# Nanobody edits against a bacterial Ig-like domain

The target is a bacterial Ig-like domain-containing protein from Paenibacillus dendritiformis.

Target sequence: MTDTLLVPLFVPPNEVNARLAVNSPPEGSHRTALTLYNAGPADLQLGYGYDLYRAENENWVPVPFTQAVPAVGIHIEPGGTFDETITLPRGLESGRYRVVKRFSAFLSDKVVDLAADFEIQ

Starting nanobody, numbered sequentially: QVQLVESGGGLVQAGGSLRLSCAASGSTISTYNTGWYRQAPGKERELVAAISYDGDRIYYADSVKGRFTISRDNAKNTVYLQMNSLKPEDTAVYYCAAYDFSTQKTYWGQGTQVTVSS

A model of the two together, with the target as the first chain:
Amino acid sequence: MTDTLLVPLFVPPNEVNARLAVNSPPEGSHRTALTLYNAGPADLQLGYGYDLYRAENENWVPVPFTQAVPAVGIHIEPGGTFDETITLPRGLESGRYRVVKRFSAFLSDKVVDLAADFEIQ
Amino acid sequence: QVQLVESGGGLVQAGGSLRLSCAASGSTISTYNTGWYRQAPGKERELVAAISYDGDRIYYADSVKGRFTISRDNAKNTVYLQMNSLKPEDTAVYYCAAYDFSTQKTYWGQGTQVTVSS
Repeated sequence: MTDTLLVPLFVPPNEVNARLAVNSPPEGSHRTALTLYNAGPADLQLGYGYDLYRAENENWVPVPFTQAVPAVGIHIEPGGTFDETITLPRGLESGRYRVVKRFSAFLSDKVVDLAADFEIQ
Repeated sequence: QVQLVESGGGLVQAGGSLRLSCAASGSTISTYNTGWYRQAPGKERELVAAISYDGDRIYYADSVKGRFTISRDNAKNTVYLQMNSLKPEDTAVYYCAAYDFSTQKTYWGQGTQVTVSS
């Protein structure tokens, strides 16, 4: 697993502490590995969906795509790790991309986004 | 999209009991984490009790442990909160909540008032 930039979006430091990593896909592949590590004390809840952005000039531009997100829940206990292989949309241009995973603490109504960057060759 | 309607609130004397129901429609709750929140005037909304979609995780706020019981009936598409030994500090609007893993959004009912007189 290749670590990438961990950027906690909208997360207060003392309530949720989690880390997202994503690999750049191998050449010719539209599948890659993603890991979410729960370094904090809260039990986390999330689904399989993700958002994708492409770096264009000085902006992150949304990459729209259709996802069939299963109605399957994931919980990550404190100190636990969730690993998945994500399927990227086909036909992505070469460049730098950002995946965003959305989750929350099981006992909280506050939504957290984490981002990690990867490359398409 | 799931829709949630609470019922069972009302006025009760301290020491009494109430049972709240949260009827869901538009989706089955069998794949949702569900729970009950409450909000008293001038206070922040707080999570009271929650139960995971598979029933393996159950949470109670410290202030209600031993007095309140969350349960769900997937066949009736309904979540329940049994509230026993009620205290005036339990007075609040109680909201049902359901977390949809596919949309990653929480859906809320409109709330039911619970008032506990001393």

All structures and binding outcomes here are computed predictions, with no measured affinities behind them.

## N33T/Y99R

The binder's N33, in CDR1, hydrogen-bonds to target Q45 and H75 and touches target F106. Its Y99, in CDR3, rests on target Q45. How does N33T/Y99R affect recognition?

Predicted recognition suffers badly, and no reliable pose emerges. Threonine may be too short for asparagine's hydrogen bonds, though the new charge at 99 could also be responsible.

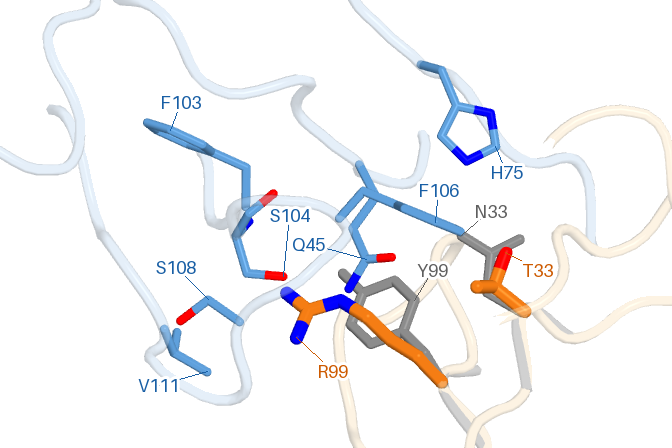
N33T/Y99R overlaid on the earlier pose near target Q45, H75 and F106, with old side chains gray, new ones orange and target residues blue. Only one of the repeated predictions is pictured each time, with dashes for its possible hydrogen bonds; the text goes by what most predictions agree on, which may be fewer bonds.

## Y99F/Q104F

In the binder's CDR3, Y99 meets target Q45 and Q104 meets target R102. Would you expect Y99F/Q104F to loosen the hold?

No, the predicted hold tightens. F99 stays on target Q45, while F104 reaches target L46, R102, F103 and V111. That broader nonpolar packing plausibly helps, although neither edit is tested alone. This mutant becomes the parent, the design on which further edits are made.

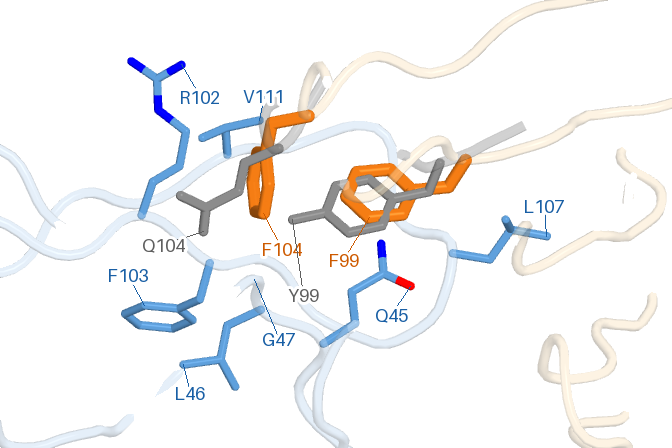
Y99F/Q104F beside target Q45, L46, R102, F103 and V111.

## Y53R/F99Y

The binder's Y53, in CDR2, lies against target V72 and H75 and hydrogen-bonds to the target G73 backbone. Its F99 touches target Q45. Which way does affinity move with Y53R/F99Y?

Sharply downward in the prediction, with no dependable pose. The starting design accommodated tyrosine at 99, so suspicion falls on arginine replacing the ring at 53.

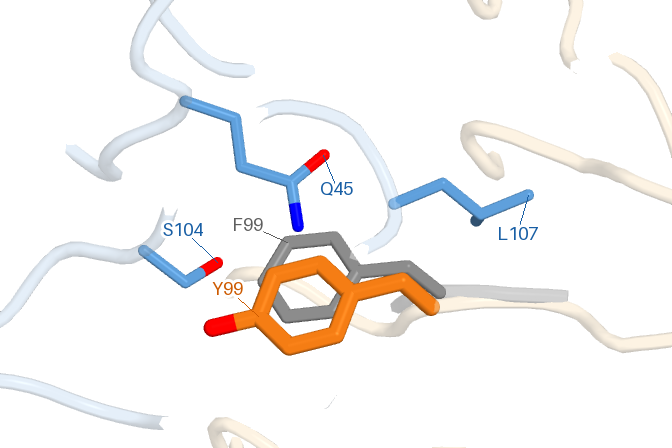
F99Y overlaid on the earlier pose near target Q45, S104 and L107.

## I58L/F101A

The binder's I58, in CDR2, only grazes target F106, whereas its CDR3 residue F101 covers target Q45, L46, V72 and G73. Does binding drop with I58L/F101A?

Yes, predicted binding drops steeply and the pose becomes uncertain. Alanine cannot fill the ring's space, a likelier cause than the conservative edit at 58.

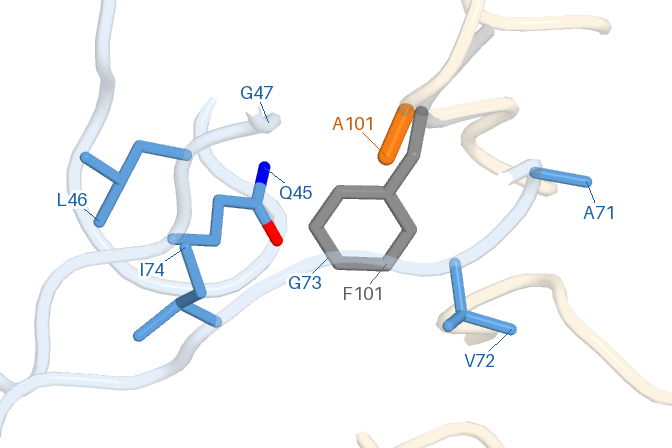
F101A overlaid on the earlier pose near target Q45, L46, V72 and G73.

## N33V/R57Y/F99M

The binder's R57, in CDR2, forms salt bridges with target D43 and E77 and leans on target H75 and F106. Its N33 bonds to target Q45 and H75, and its F99 touches that same Q45. Does N33V/R57Y/F99M bind better or worse than the parent?

Much worse, by prediction, without a credible pose. Valine cannot make side-chain hydrogen bonds, tyrosine lacks the positive charge and methionine lacks the ring. Any of these losses could matter.

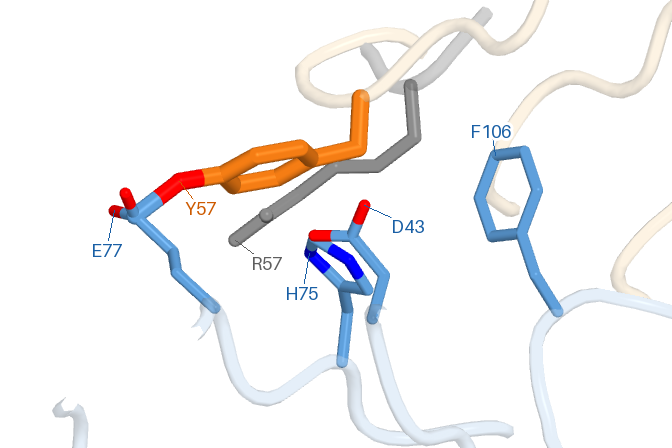
R57Y beside target D43, H75, E77 and F106.

## S102N/F104V

The binder's S102, in CDR3, brushes target A71, and its F104 contacts target L46, R102, F103 and V111. What does S102N/F104V do to recognition?

Modelled recognition suffers. N102 only skims target V69 and P70. The smaller V104 keeps its other partners but loses target L46, and the binder's T31 and Y53 slip off target V72. Looser packing may explain the decline.

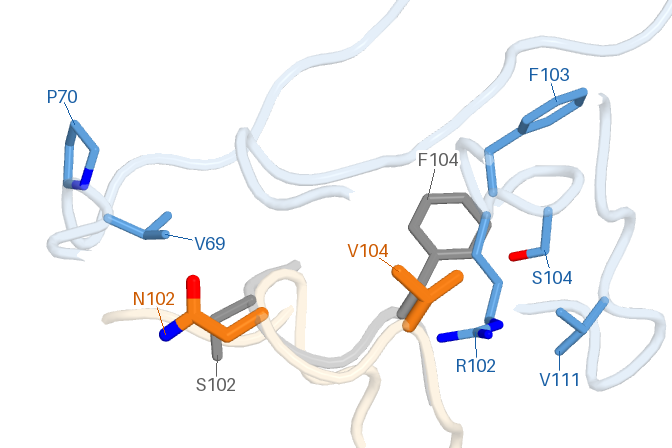
S102N/F104V near target V69, P70, R102, F103 and V111, with the old binder overlaid on the new pose.

## T31I/Y53W

The binder's T31, in CDR1, sits on target A71 and V72, while its Y53 bonds to the target G73 backbone. Should T31I/Y53W weaken the grip?

Yes, the predicted grip weakens greatly, leaving no trustworthy pose. Both edits add bulk by the same target loop, which may cause crowding, and tryptophan lacks tyrosine's hydroxyl.

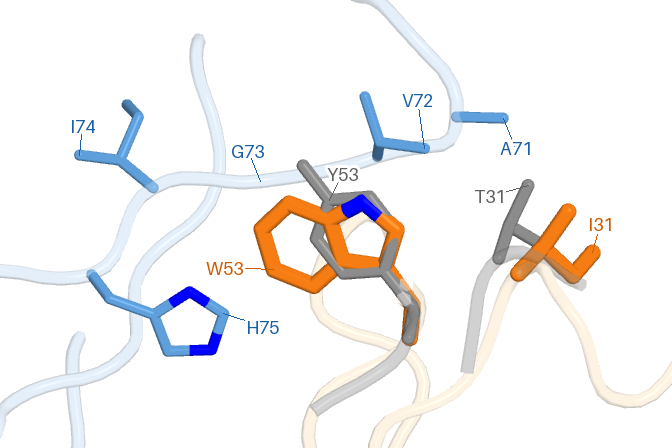
T31I/Y53W overlaid on the earlier pose near target A71, V72, G73 and H75.

## F99E/F104Y

The binder's F99 rests on target Q45, and its F104 on target L46, R102, F103 and V111. Where does F99E/F104Y take affinity?

Far downward in the model, with the pose unresolved. Partly burying a charge at 99 could be costly, but the added hydroxyl at 104 cannot be cleared of blame.

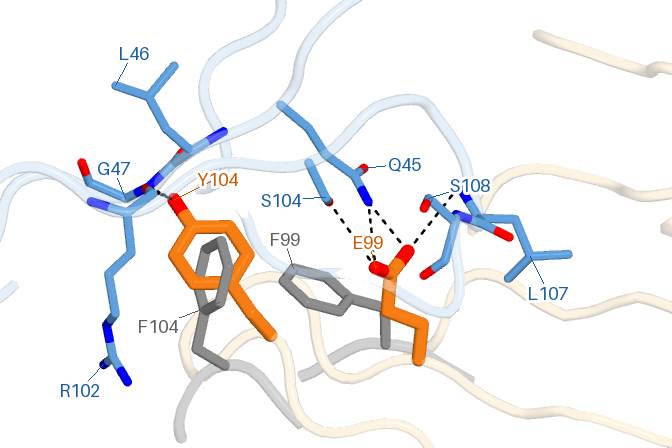
F99E/F104Y near target Q45, L46 and R102.

## A50E/S102L

The binder's A50, in CDR2, nestles against target F106 and L107, while its S102 scarcely reaches target A71. Does binding fall with A50E/S102L?

Yes, predicted binding falls heavily, and no convincing pose remains. Glutamate probably fits poorly in a snug, greasy spot, although leucine at 102 may contribute.

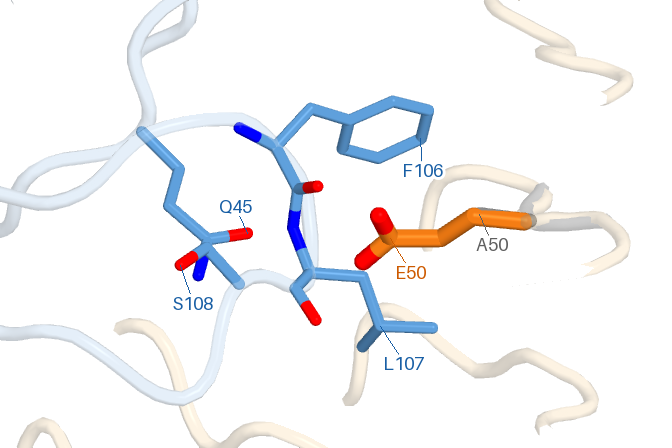
A50E overlaid on the earlier pose near target F106 and L107.

## Y53R/F101Y/F104Y

These binder rings all lie on the target: Y53 by V72 and H75, F101 by Q45, L46, V72 and G73, and F104 by L46, R102, F103 and V111. Is Y53R/F101Y/F104Y a better or worse binder than the parent?

It is predicted to be far worse and finds no reliable pose. Y53R and F104Y each appeared in earlier unsuccessful mutants, so this says little about the hydroxyl at 101.

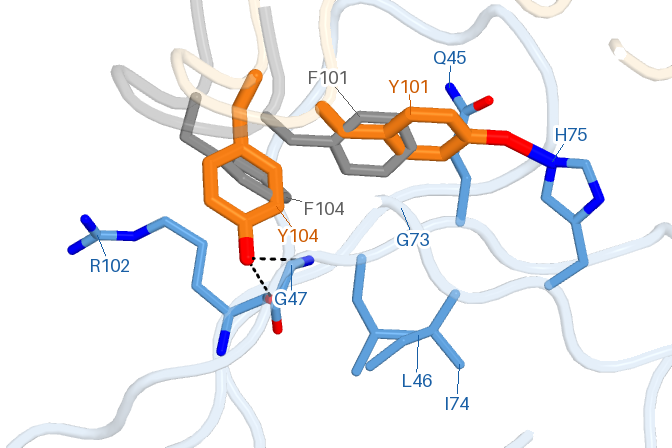
F101Y/F104Y near target Q45, L46, G73 and R102.

## R57Q/S102G

The binder's R57 pairs with target D43 and E77, and its S102 lightly touches target A71. How does recognition respond to R57Q/S102G?

Computed recognition deteriorates severely, with no settled pose. Neutral glutamine cannot form salt bridges, and glycine may make CDR3 floppier.

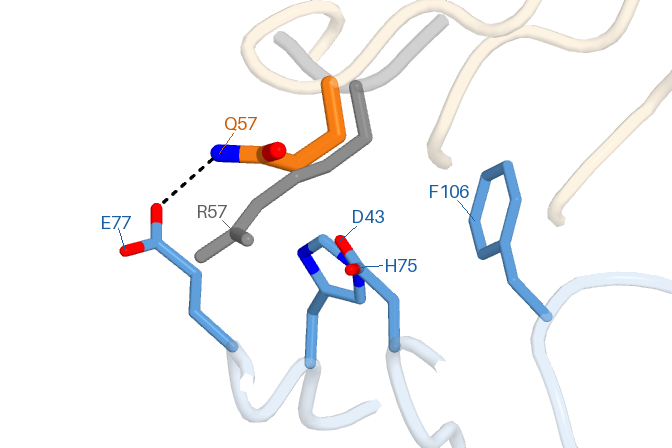
R57Q beside target D43, H75, E77 and F106.

## R57A/A97T

Besides its salt bridges, the binder's R57 contacts target H75 and F106. Its A97, at the base of CDR3, grazes target L107. Would R57A/A97T loosen the hold?

Yes, the predicted hold loosens, though the pose survives. A57 still touches target H75 and F106, and T97 still just reaches target L107. The missing salt bridges are the likely cost, yet docking apparently can occur without them.

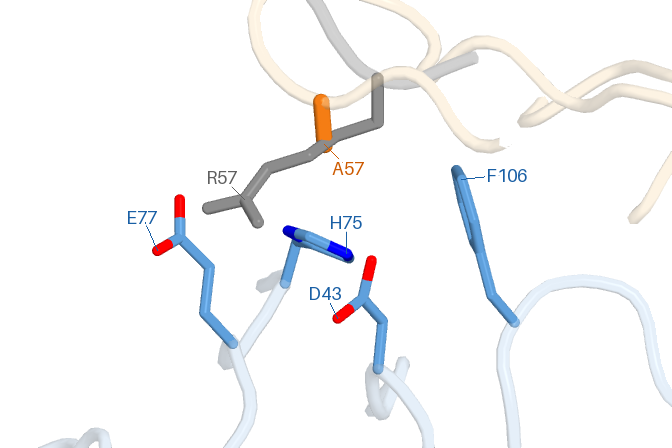
R57A beside target D43, H75, E77 and F106.

## G35D/R57E

The binder's G35, at the end of CDR1, sits just within reach of target L107, and its R57 faces target D43 and E77. Which direction does affinity take with G35D/R57E?

Predicted affinity plunges, and the pose is indeterminate. Glutamate would be repelled by those acidic target residues, while aspartate brings charge near a leucine.

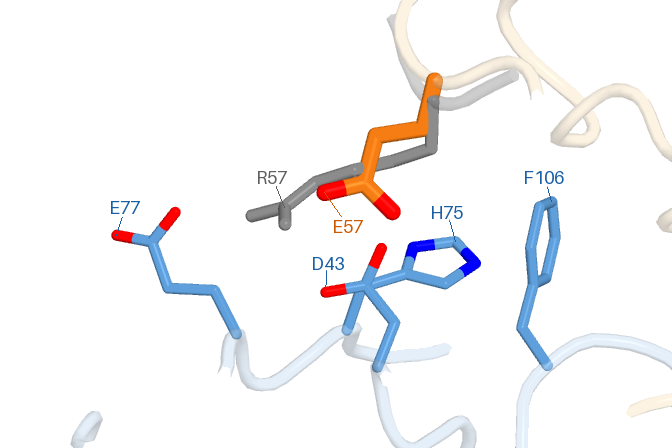
R57E overlaid on the earlier pose near target D43, H75, E77 and F106.

## G35S/I51L/Y53D

The binder's G35 skims target L107, its CDR2 residue I51 skims target F106, and its Y53 packs against target V72 and H75. Does binding decline with G35S/I51L/Y53D?

Yes, predicted binding declines drastically, without a dependable pose. Short, charged aspartate seems a poor substitute for the tyrosine ring, though the other edits may share the blame.

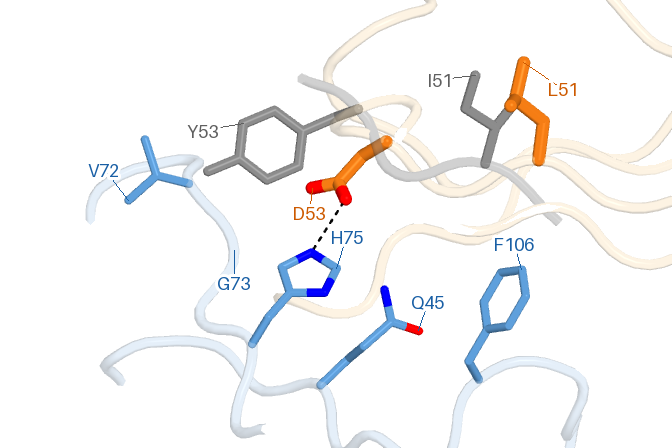
I51L/Y53D near target V72, G73, H75 and F106.

## I51Q/T106L

The binder's I51 has only a glancing contact with target F106, as does its CDR3 residue T106 with target S108. Does I51Q/T106L bind better or worse than the parent?

Better, according to the prediction. Q51 remains peripheral, but L106 settles against target L107, S108 and D109. The binder's N33 and S52 also gain packing on target H75, and its Y37 on target L107. Leucine's longer nonpolar side chain is the likelier contributor, though it is not isolated. This mutant becomes the parent.

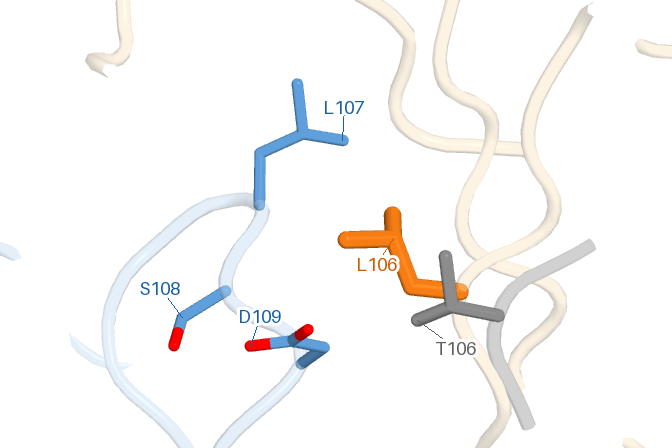
T106L beside target L107, S108 and D109.

## T31N/Y32K/F104D

The binder's T31 touches target V72, its neighbour Y32 has no lasting contact, and its F104 lies on target L46, R102, F103 and V111. What is the effect of T31N/Y32K/F104D on recognition?

Predicted recognition improves. N31 rests on target A71, and K32 stays clear of the target. D104 gives up much of the ring's packing but hydrogen-bonds to the target G47 backbone and stays against target R102, whose positive charge may suit it. The binder's Y59 also gains target F10 and P12. Position 104 thus seems to allow a polar solution too, although the edits cannot be credited separately. All are carried into the new parent.

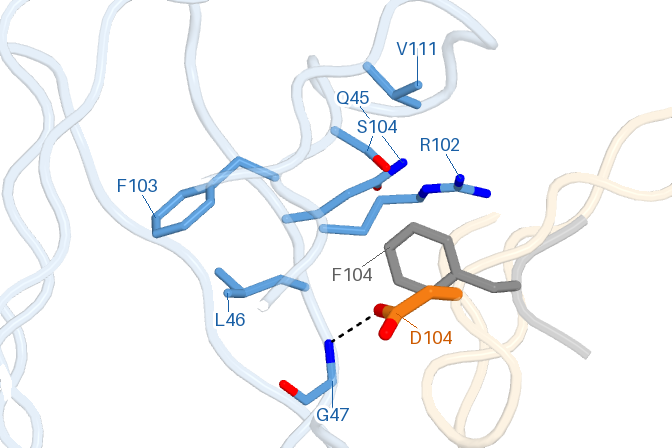
F104D near target L46, G47, R102, F103 and V111.

## G35W/D104H/L106Q

The binder's G35 brushes target L107, its D104 bonds to the target G47 backbone, and its L106 lies on target L107 and S108. Would you expect G35W/D104H/L106Q to relax the hold?

Yes, the modelled hold weakens greatly, and no credible pose is found. Tryptophan may not fit where glycine sat, while the other edits remove a negative charge and a nonpolar side chain.

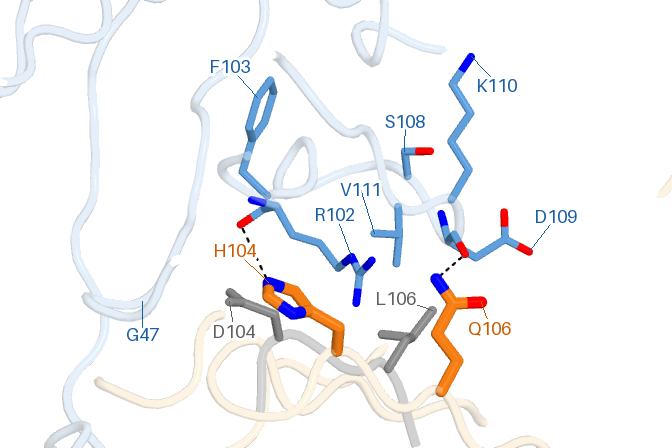
D104H/L106Q near target G47, R102, S108 and D109.

## N33D/R57Y/L106T

The binder's N33 bonds to target Q45 and H75, its R57 pairs with target D43 and E77, and its L106 contacts target L107 and S108. Which way does N33D/R57Y/L106T shift affinity?

Steeply downward, as computed, with no reliable pose. Aspartate keeps asparagine's shape but cannot donate its hydrogen bonds, and tyrosine forfeits the salt bridges. Threonine at 106 was tolerated earlier, making it the weaker suspect.

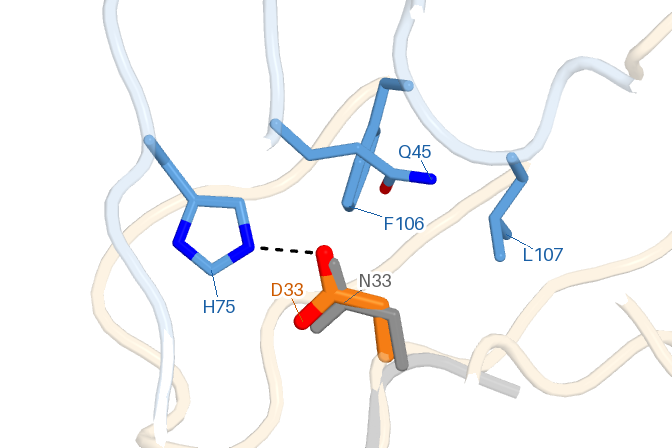
N33D beside target Q45, H75, F106 and L107.

## S52L/R57L/Y59G

The binder's S52, R57 and Y59, all in CDR2, surround target F106. R57 also pairs with target D43 and E77, while Y59 bonds to that D43 and covers target F10, V11 and P12. Does binding drop with S52L/R57L/Y59G?

Yes, predicted binding drops sharply, though a pose remains. L52 touches target H75 and F106, and L57 touches target D43 and F106 without salt bridges. G59 makes no lasting contact, and the binder's N33 and Y53 lose target H75. Nonpolar bulk apparently cannot replace this network.

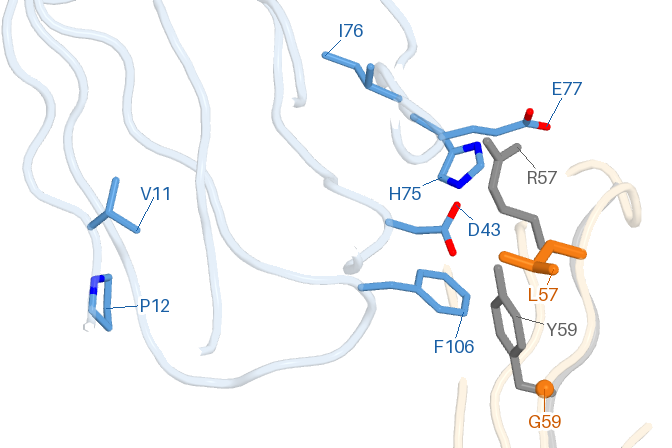
R57L/Y59G near target V11, P12, D43, E77 and F106.

## What this target wants

The best design carries T31N/Y32K/I51Q/Y99F/Q104D/T106L relative to the start. It is predicted to bind far better, with a confidently modelled interface.

Final sequence: QVQLVESGGGLVQAGGSLRLSCAASGSTISNKNTGWYRQAPGKERELVAAQSYDGDRIYYADSVKGRFTISRDNAKNTVYLQMNSLKPEDTAVYYCAAFDFSTDKLYWGQGTQVTVSS

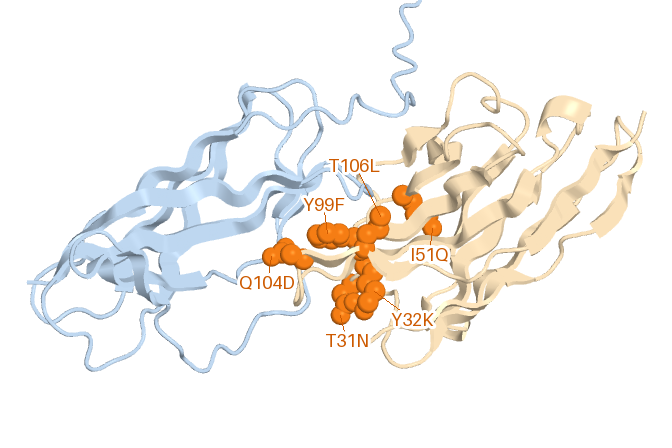
The final complex, with the target pale blue, the binder pale orange and side chains differing from the start as orange spheres.

The predictions favor enclosing target F106 with the binder's small A50 and S52, alongside its N33, R57 and Y59. Binder position 33 suits an amide that bonds to target Q45 and H75, and position 57 suits arginine facing target D43 and E77.

They also favor binder rings: tyrosine at 53 by target V72, G73 and H75, tyrosine at 59 over target F10 to P12, and phenylalanine at 99 and 101 around target Q45. Leucine at binder position 106 suits target L107 and S108. At binder position 104, beside target R102, both aspartate and phenylalanine appear in improved designs, with aspartate in the best.

The predictions discourage removing the binder's charge at 57, replacing its N33 or Y53, shrinking its F101, or bringing charge or bulk to its positions 35 and 50. Because every mutant combines edits, these preferences remain inferences about individual positions.